Student: The target is a MarR family winged helix-turn-helix transcriptional regulator from an unclassified Streptomyces, possibly just one domain: MASYALLNQALADRLGLHPTDLQCLNLLTLEPGPVTTGRIAELTGLTAGSATRLVDRLERAGYVVRARDAGDRRLVLVAPVPERIAEVARVWERVGSGWFALFDDLDDRELAL

The starting binder is a nanobody, numbered sequentially along its chain: QVQLQESGGGLVQAGGSLRLSCAVSGITFPINAEYWYRQAPGKQRELVAIIYRDGSKIYADSAKGRFTISRDNTKNTVYLQMDNLKPEDTAVYYCNAAIGYRSYWGQGTQVTVSS

The predicted pose of the binder on its target:
């Protein structure tokens, strides 16, 4: 039986991301502004080291940027890249519509959908 | 229907200044962030600056110290003040508004910096 976790894993695999990477991107999109890596650790329940590695992955893949705060240059912030986030949302809509109990066993090209 | 319209581009000599504006209309939901991008001939579009709903600002390295993003919420307008312009700043400048998971683009305004 398909579950949210299985669908989230399938989406992560299509994008070359970890499931927690997608969770982080969703959280960042909902925040009213960019956040520190420490805030990301709080929001995701990760250790500081795991949050740093997560941000490194997302930055390498082009989903986030690191930059210093305009007011406090010692403060490093993580911000989502909106076109990359919109791309994820479009893929999620395509994968997550309707009933997908067996999709993890099939080649995407073979699903005439 | 969300629409973005850039203005304020033009021809300027190196060392000069321009102020770009991006007026946003048709908004029914809060804007999460507003962006300035630019695209030079033969290059990929690149980020210049971001302003978030909470007022936080982020600048690309190429823009730091020379460009300032700001917003007037009463006019739903975002600005990019560009100072000490250089020939490599020549590009079409685009604004973008992120509203939820959607991204909306303006049509762009040309900035040309002559040496």
């Amino acid at each position: 039986m398909a579950s949210y976790a299985l669908l989230n894993q399938a989406l992560a695999d299509r994008l070359g991301l970890h499931p927690t990477d997608l969770q982080c991107l969703n959280l960042l999109t909902l925040e009213p502004g960019p956040v520190t890596t420490g805030r990301i650790a709080e929001l995701t329940g990760l250790t500081a080291g795991s949050a740093t590695r997560l941000v490194d992955r997302l930055e390498r893949a082009g989903y986030v940027v690191r930059a210093r705060d305009a007011g406090d240059r010692r403060l490093v912030l993580v911000a989502p890249v909106p076109e990359r986030i919109a791309e994820v949302a479009r893929v999620w809509e395509r994968v997550g519509s309707g009933w997908f109990a067996l999709f993890d066993d099939l080649d995407d090209r073979e699903l005439a959908l | 229907q969300v629409q973005l319209q850039e203005s304020g581009g033009g021809l300027v000599q190196a060392g000069g200044s321009l102020r770009l504006s991006c007026a946003v209309s048709g908004i029914t939901f809060p804007i999460n962030a507003e962006y300035w991008y630019r695209q030079a001939p033969g290059k990929q579009r690149e980020l210049v600056a971001i302003i978030y709903r909470d007022g936080s600002k982020i600048y690309a390295d190429s823009a730091k110290g020379r460009f300032t993003i700001s917003r007037d919420n009463t006019k739903n307008t975002v600005y990019l003040q560009m100072d000490n312009l250089k020939p490599e700043d020549t590009a079409v400048y685009y604004c973008n508004a992120a509203i939820g998971y959607r991204s909306y683009w303006g049509q762009g305004t040309q900035v040309t910096v002559s040496s």

Where do they meet?

Tutor: The site spans the target's helix around T29, the P32-G33-P34 loop, a strand ending at P80 and the helix beginning at P82. The binder's CDR2 covers the loop, with Y52 reaching P80. Its N32 and Y35 hydrogen-bond to the backbone at T29 and P80 respectively, while Y101 touches T29 and W105 touches E83. Every structure and change in binding here is computed, not measured. Each step mutates the best design so far, the parent.

Student: Would the Y52K variant outcompete the parent?

Tutor: No, it plausibly loses by a wide margin. The binder's Y52 lies against the target's G33, P34, A79 and P80, and with lysine no reliable complex emerges. A flexible, charged chain is probably a poor substitute for a ring on this nonpolar patch.

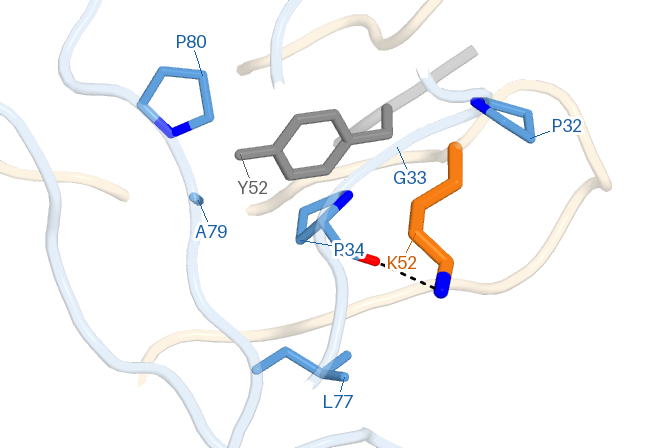
Y52K near the target's G33, P34, A79 and P80, with the old side chain gray, the new one orange and target residues blue. Dashes in these pictures mark polar contacts in a single prediction; some don't hold up in repeat predictions, and the text doesn't count them.

Student: Suppose I introduce D54S. What happens to binding?

Tutor: Predicted binding stays put, so the parent stands. Serine, like aspartate, rests on the target's P32 and hydrogen-bonds to it backbone to backbone, which needs no acidic side chain.

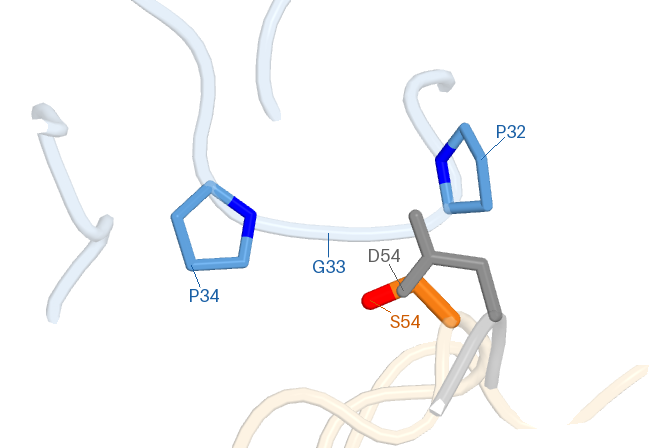
D54S beside the target's P32, G33 and P34.

Student: Is Y101W expected to increase affinity?

Tutor: Yes, an increase is expected, and this becomes the parent. In CDR3, tyrosine touches only the target's T29. Tryptophan also reaches L25, N26, I85 and V88, and hydrogen-bonds to N26. Its larger ring seems to suit this greasy space between helices while offering an NH to a polar neighbor.

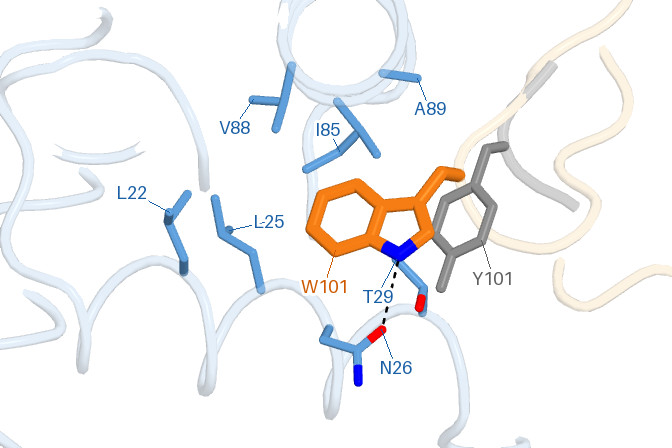
Y101W among the target's L25, N26, T29, I85 and V88.

Student: Would Y35F/D54V/W101L beat the parent?

Tutor: No, it is predicted to lose badly, with no trustworthy placement on the target. In the parent, Y35 meets the target's P82, D54 holds P32, and W101 sits between the helices. Shrinking the tryptophan is a plausible cause, but the mutations cannot be judged separately.

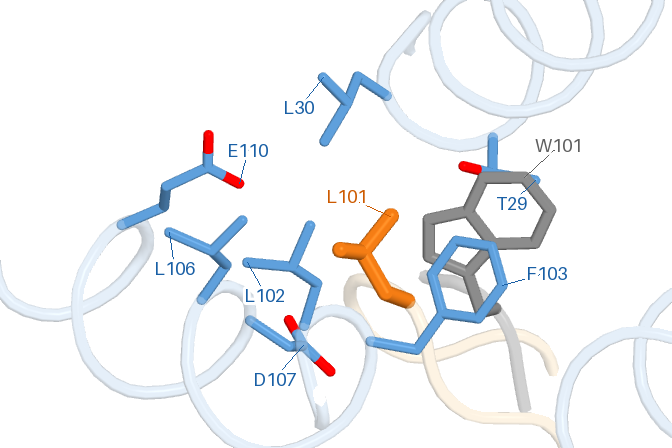
W101L, with the target's T29, L30, L102 and F103.

Student: What happens if I introduce N32L?

Tutor: Predicted binding drops sharply. The binder's N32, in CDR1, only grazes the target's T29, L30 and P32 in this parent, yet leucine leaves the pose uncertain. Such light contacts hardly explain that, though the starting design's hydrogen bond to T29 suggests a polar role.

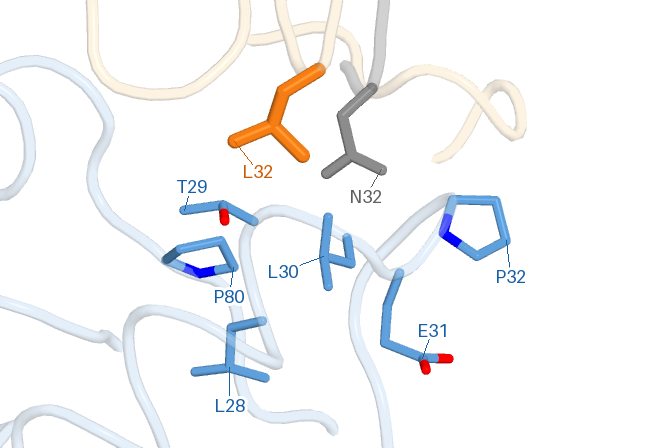
N32L near the target's T29, L30 and P32.

Student: Should we expect higher affinity from Y52H?

Tutor: No, a decrease is expected. Histidine keeps the target's G33 and P34 but loses P32, and the binder's S56 comes off P34. A smaller, more polar ring probably covers this loop less well.

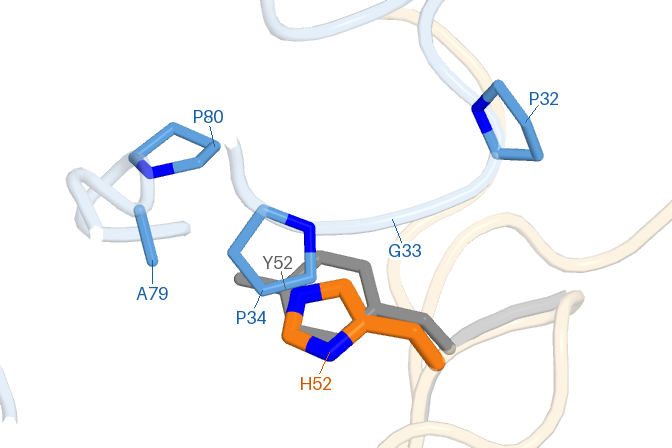
Y52H against the target's P32, G33 and P34.

Student: Would the A98L variant outcompete the parent?

Tutor: Yes, plausibly it would, and it is carried forward. Alanine in CDR3 makes no lasting contact, whereas leucine reaches the target's P82 and I85. Filling that nonpolar gap apparently outweighs the binder's I58 slipping off A67.

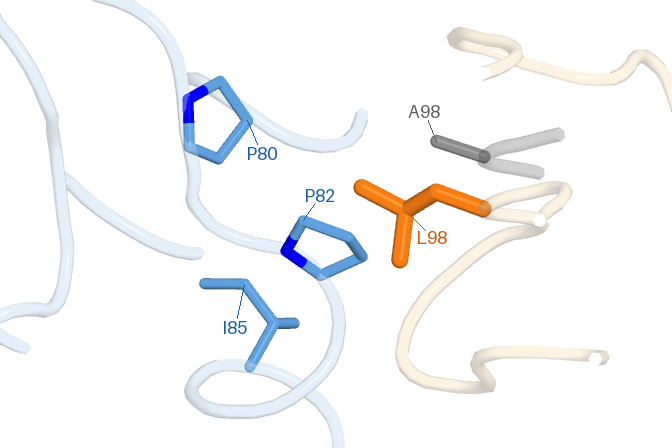
A98L beside the target's P80, P82 and I85.

Student: Say I introduce R53K/N96V/S103R. How does binding respond?

Tutor: It falls steeply in the prediction, and no dependable pose remains. In the parent, R53 pairs its backbone with the target's P32, while N96 and S103 both touch P82. Branching or bulk might crowd that proline, but no mutation is isolated here.

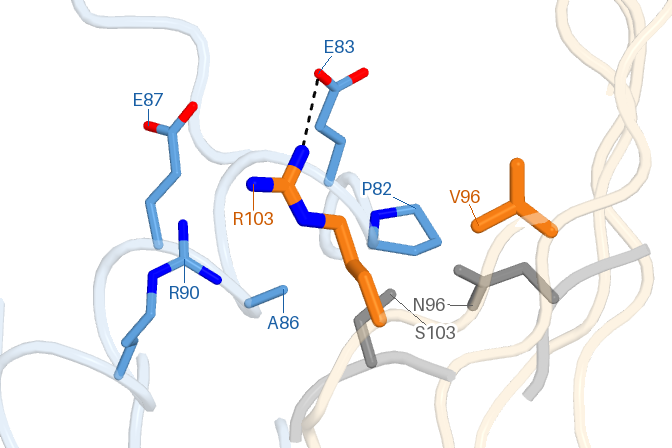
S103R and N96V near the target's P82, E83 and A86.

Student: Is F29N expected to raise affinity?

Tutor: No change is expected, and the parent stays. Neither side chain at this CDR1 position touches the target consistently, which probably explains why so different a residue is tolerated.

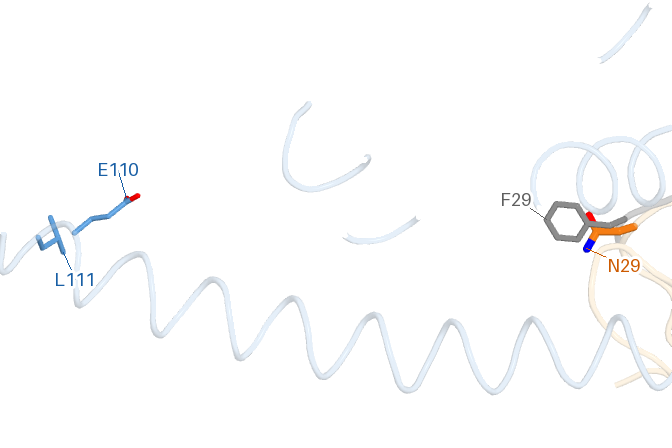
F29N, with the target's E110 and L111.

Student: Would L98F win against the parent?

Tutor: No, it plausibly loses heavily. Phenylalanine keeps the target's P82 and I85 and adds T29, while the binder's Y52 gains P80 and W101 gains A89. However, N96 and S103 both leave P82. The ring may be too bulky, displacing its neighbors despite the added contacts.

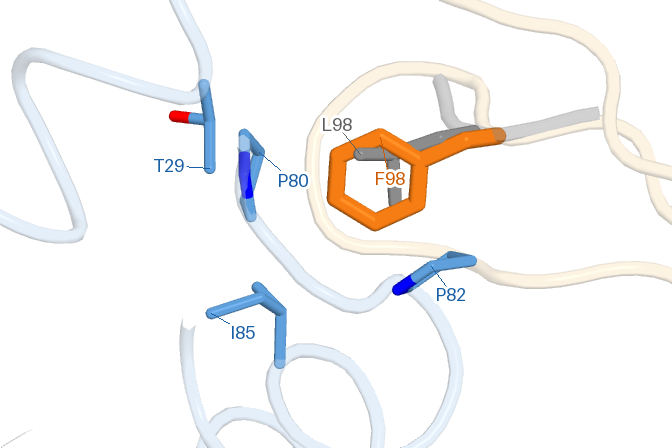
L98F among the target's T29, P80, P82 and I85.

Student: If I introduce D54Q, what happens?

Tutor: Modelled binding decreases. Glutamine keeps the packing and backbone bond with the target's P32 and adds G33, but the binder's I58 loses P34. Since serine is tolerated, the extra length seems a likelier problem than the lost charge.

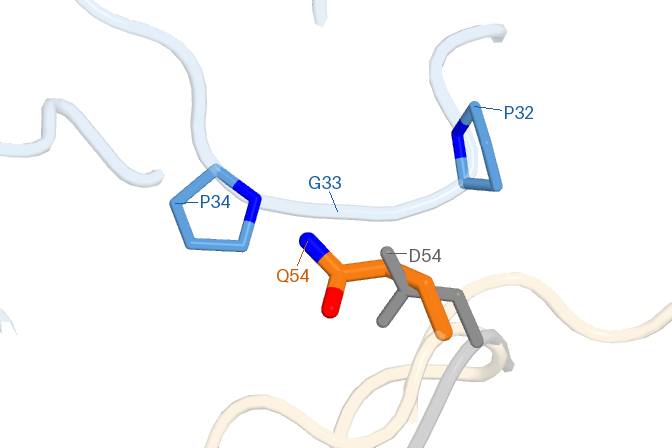
D54Q beside the target's P32, G33 and P34.

Student: Is an affinity gain expected from T28A?

Tutor: No, predicted affinity is about the same, so it is not kept. Neither residue at this CDR1 position engages the target steadily. The binder's S103 gains a hydrogen bond to E83, without evident benefit.

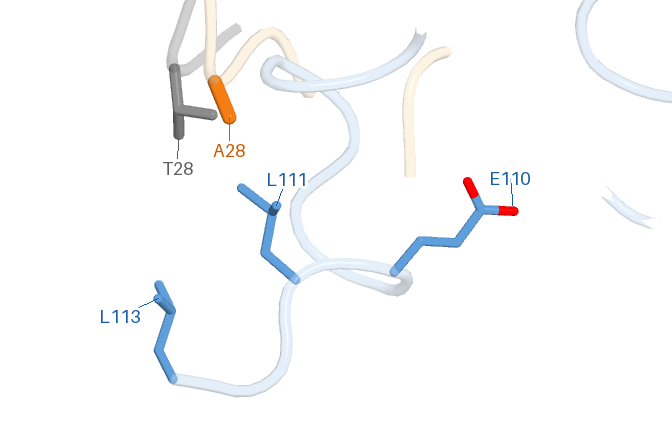
T28A, with the target's E110, L111 and L113.

Student: Would S56V/W101H/R102M outcompete the parent?

Tutor: No, it is predicted to trail far behind. Valine still touches the target's P34, but histidine gives up tryptophan's packing and N26 hydrogen bond, merely brushing T29, I85 and A89. Methionine forfeits R102's salt bridge to the target's E93. The binder's L98 and S103 lose their hold too, so CDR3 seems to loosen broadly, with no single culprit established.

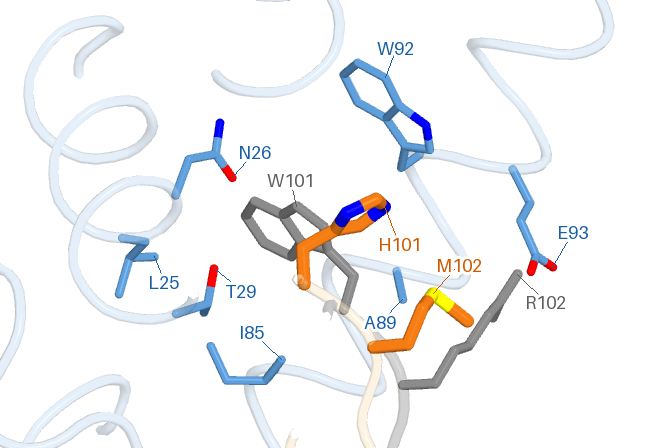
W101H and R102M near the target's N26, I85, A89 and E93.

Student: And what does introducing F29E do to binding?

Tutor: Predicted binding holds level, leaving the parent unchanged. Glutamate, like phenylalanine and asparagine, finds no steady partner on the target, so even a charge seems harmless here.

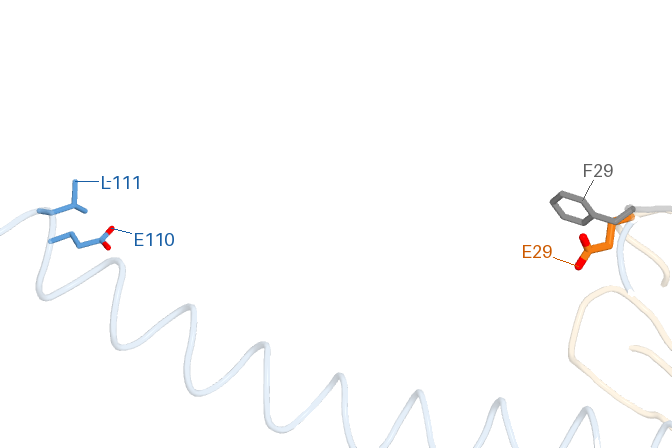
F29E, with the target's E110 and L111.

Student: Is T28K/D54N/W101R expected to increase affinity?

Tutor: No, a large decrease is expected. Lysine stays clear of the target, and asparagine preserves the P32 contacts. Arginine only skims the target's N26, T29, I85 and A89, and the binder's L98 leaves P82. Losing the tryptophan is the likeliest cause, though it is not isolated.

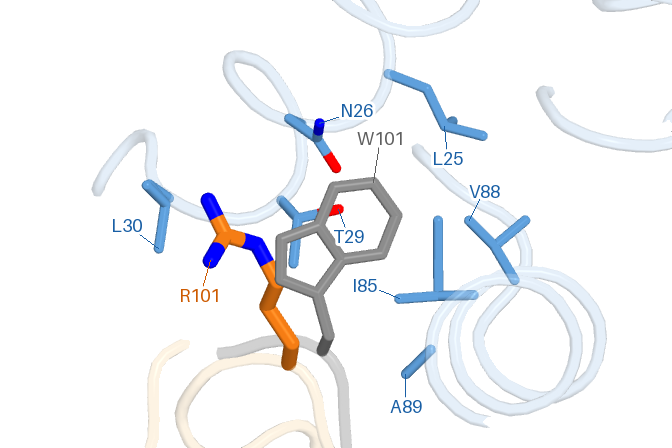
W101R among the target's N26, T29, I85 and A89.

Student: Would the S56L variant beat the parent?

Tutor: No, it plausibly loses by a lot. The binder's small S56 sits against the target's P34, and with leucine the complex has no convincing arrangement. There may be too little room.

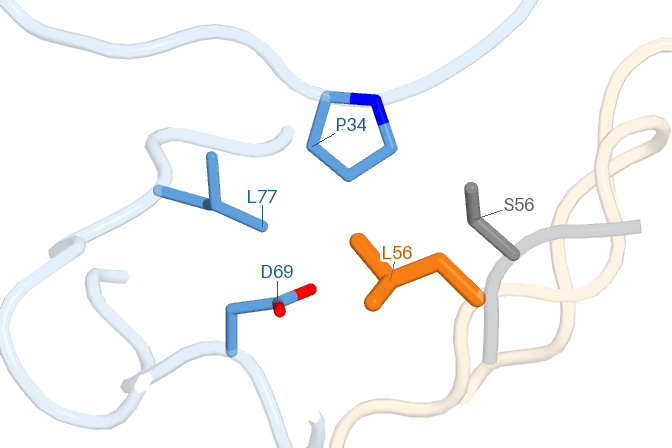
S56L near the target's P34, D69 and L77.

Student: Suppose I introduce Y52F/S56T/I58L. What happens to binding?

Tutor: Predicted binding increases, making this the parent. Phenylalanine keeps the target's G33, P34 and A79, trading P32 for P80. Threonine stays on P34, and leucine extends from P34 to A67 and L77. These conservative mutations seem to fit CDR2 better to the nonpolar loop and strands, but the credit belongs to the set.

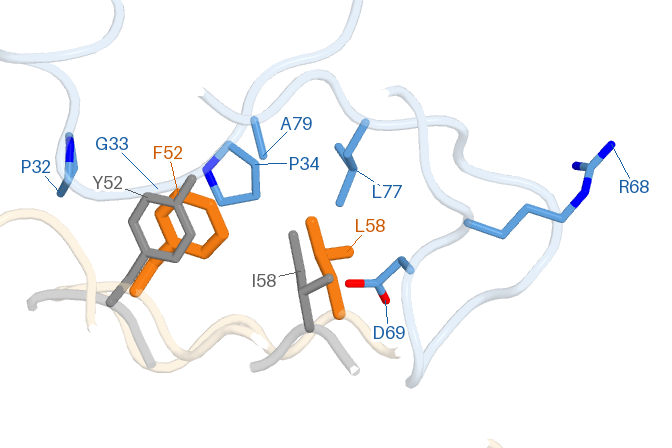
Y52F and I58L near the target's G33, P34, L77 and A79.

Student: Should F52Q/G100D/W101L increase affinity?

Tutor: No, a steep decrease is expected. Glutamine loses the target's A79 and P80, aspartate lacks even glycine's faint touch on T29 and I85, and leucine retains only T29. The binder's L98 also leaves P80. Removing both aromatic rings probably strips away much of the packing, though each mutation's share is unknown.

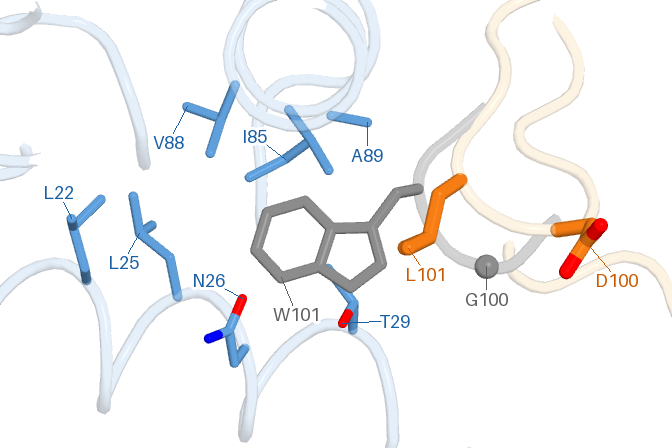
W101L and G100D near the target's L25, N26, T29 and I85.

Student: Which design is best overall?

Tutor: The one carrying Y52F/S56T/I58L/A98L/Y101W. It has a confidently modelled interface and is predicted to bind far better than the start: QVQLQESGGGLVQAGGSLRLSCAVSGITFPINAEYWYRQAPGKQRELVAIIFRDGTKLYADSAKGRFTISRDNTKNTVYLQMDNLKPEDTAVYYCNALIGWRSYWGQGTQVTVSS

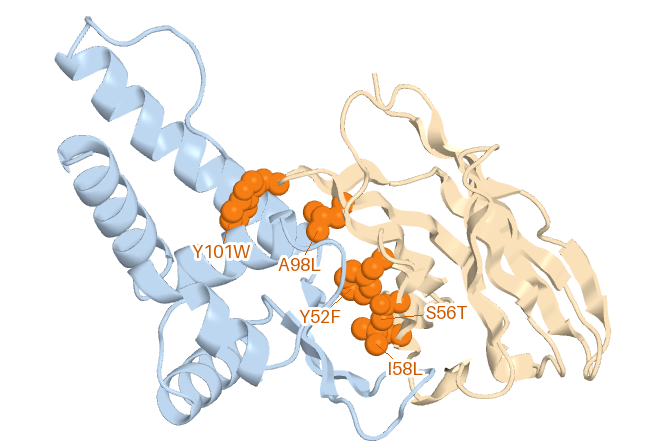
The final complex, with the target pale blue, the binder pale orange and side chains that differ from the start as orange spheres.

Student: So what does this target want from a binder?

Tutor: The predictions favor nonpolar side chains of the right size. In CDR3, that means tryptophan at 101, lying among the target's L25, T29, I85 and V88 and bonding to N26, and leucine at 98 against P80, P82 and I85. In CDR2, they favor phenylalanine or tyrosine at 52, a compact residue at 56 over P34, and leucine at 58 as part of that combination. Position 54 bonds to P32 through its backbone and accepts aspartate or serine.

Around these, the best design keeps N32, Y35 and R53 bonding to the target's backbone, N96 on P82, and S103 and W105 bonding to E83. Binder positions 28 and 29 appear to matter little. The predictions argue against lysine or histidine at 52, leucine at 32 or 56, glutamine at 54 and phenylalanine at 98, and every combination that removes W101 fares much worse.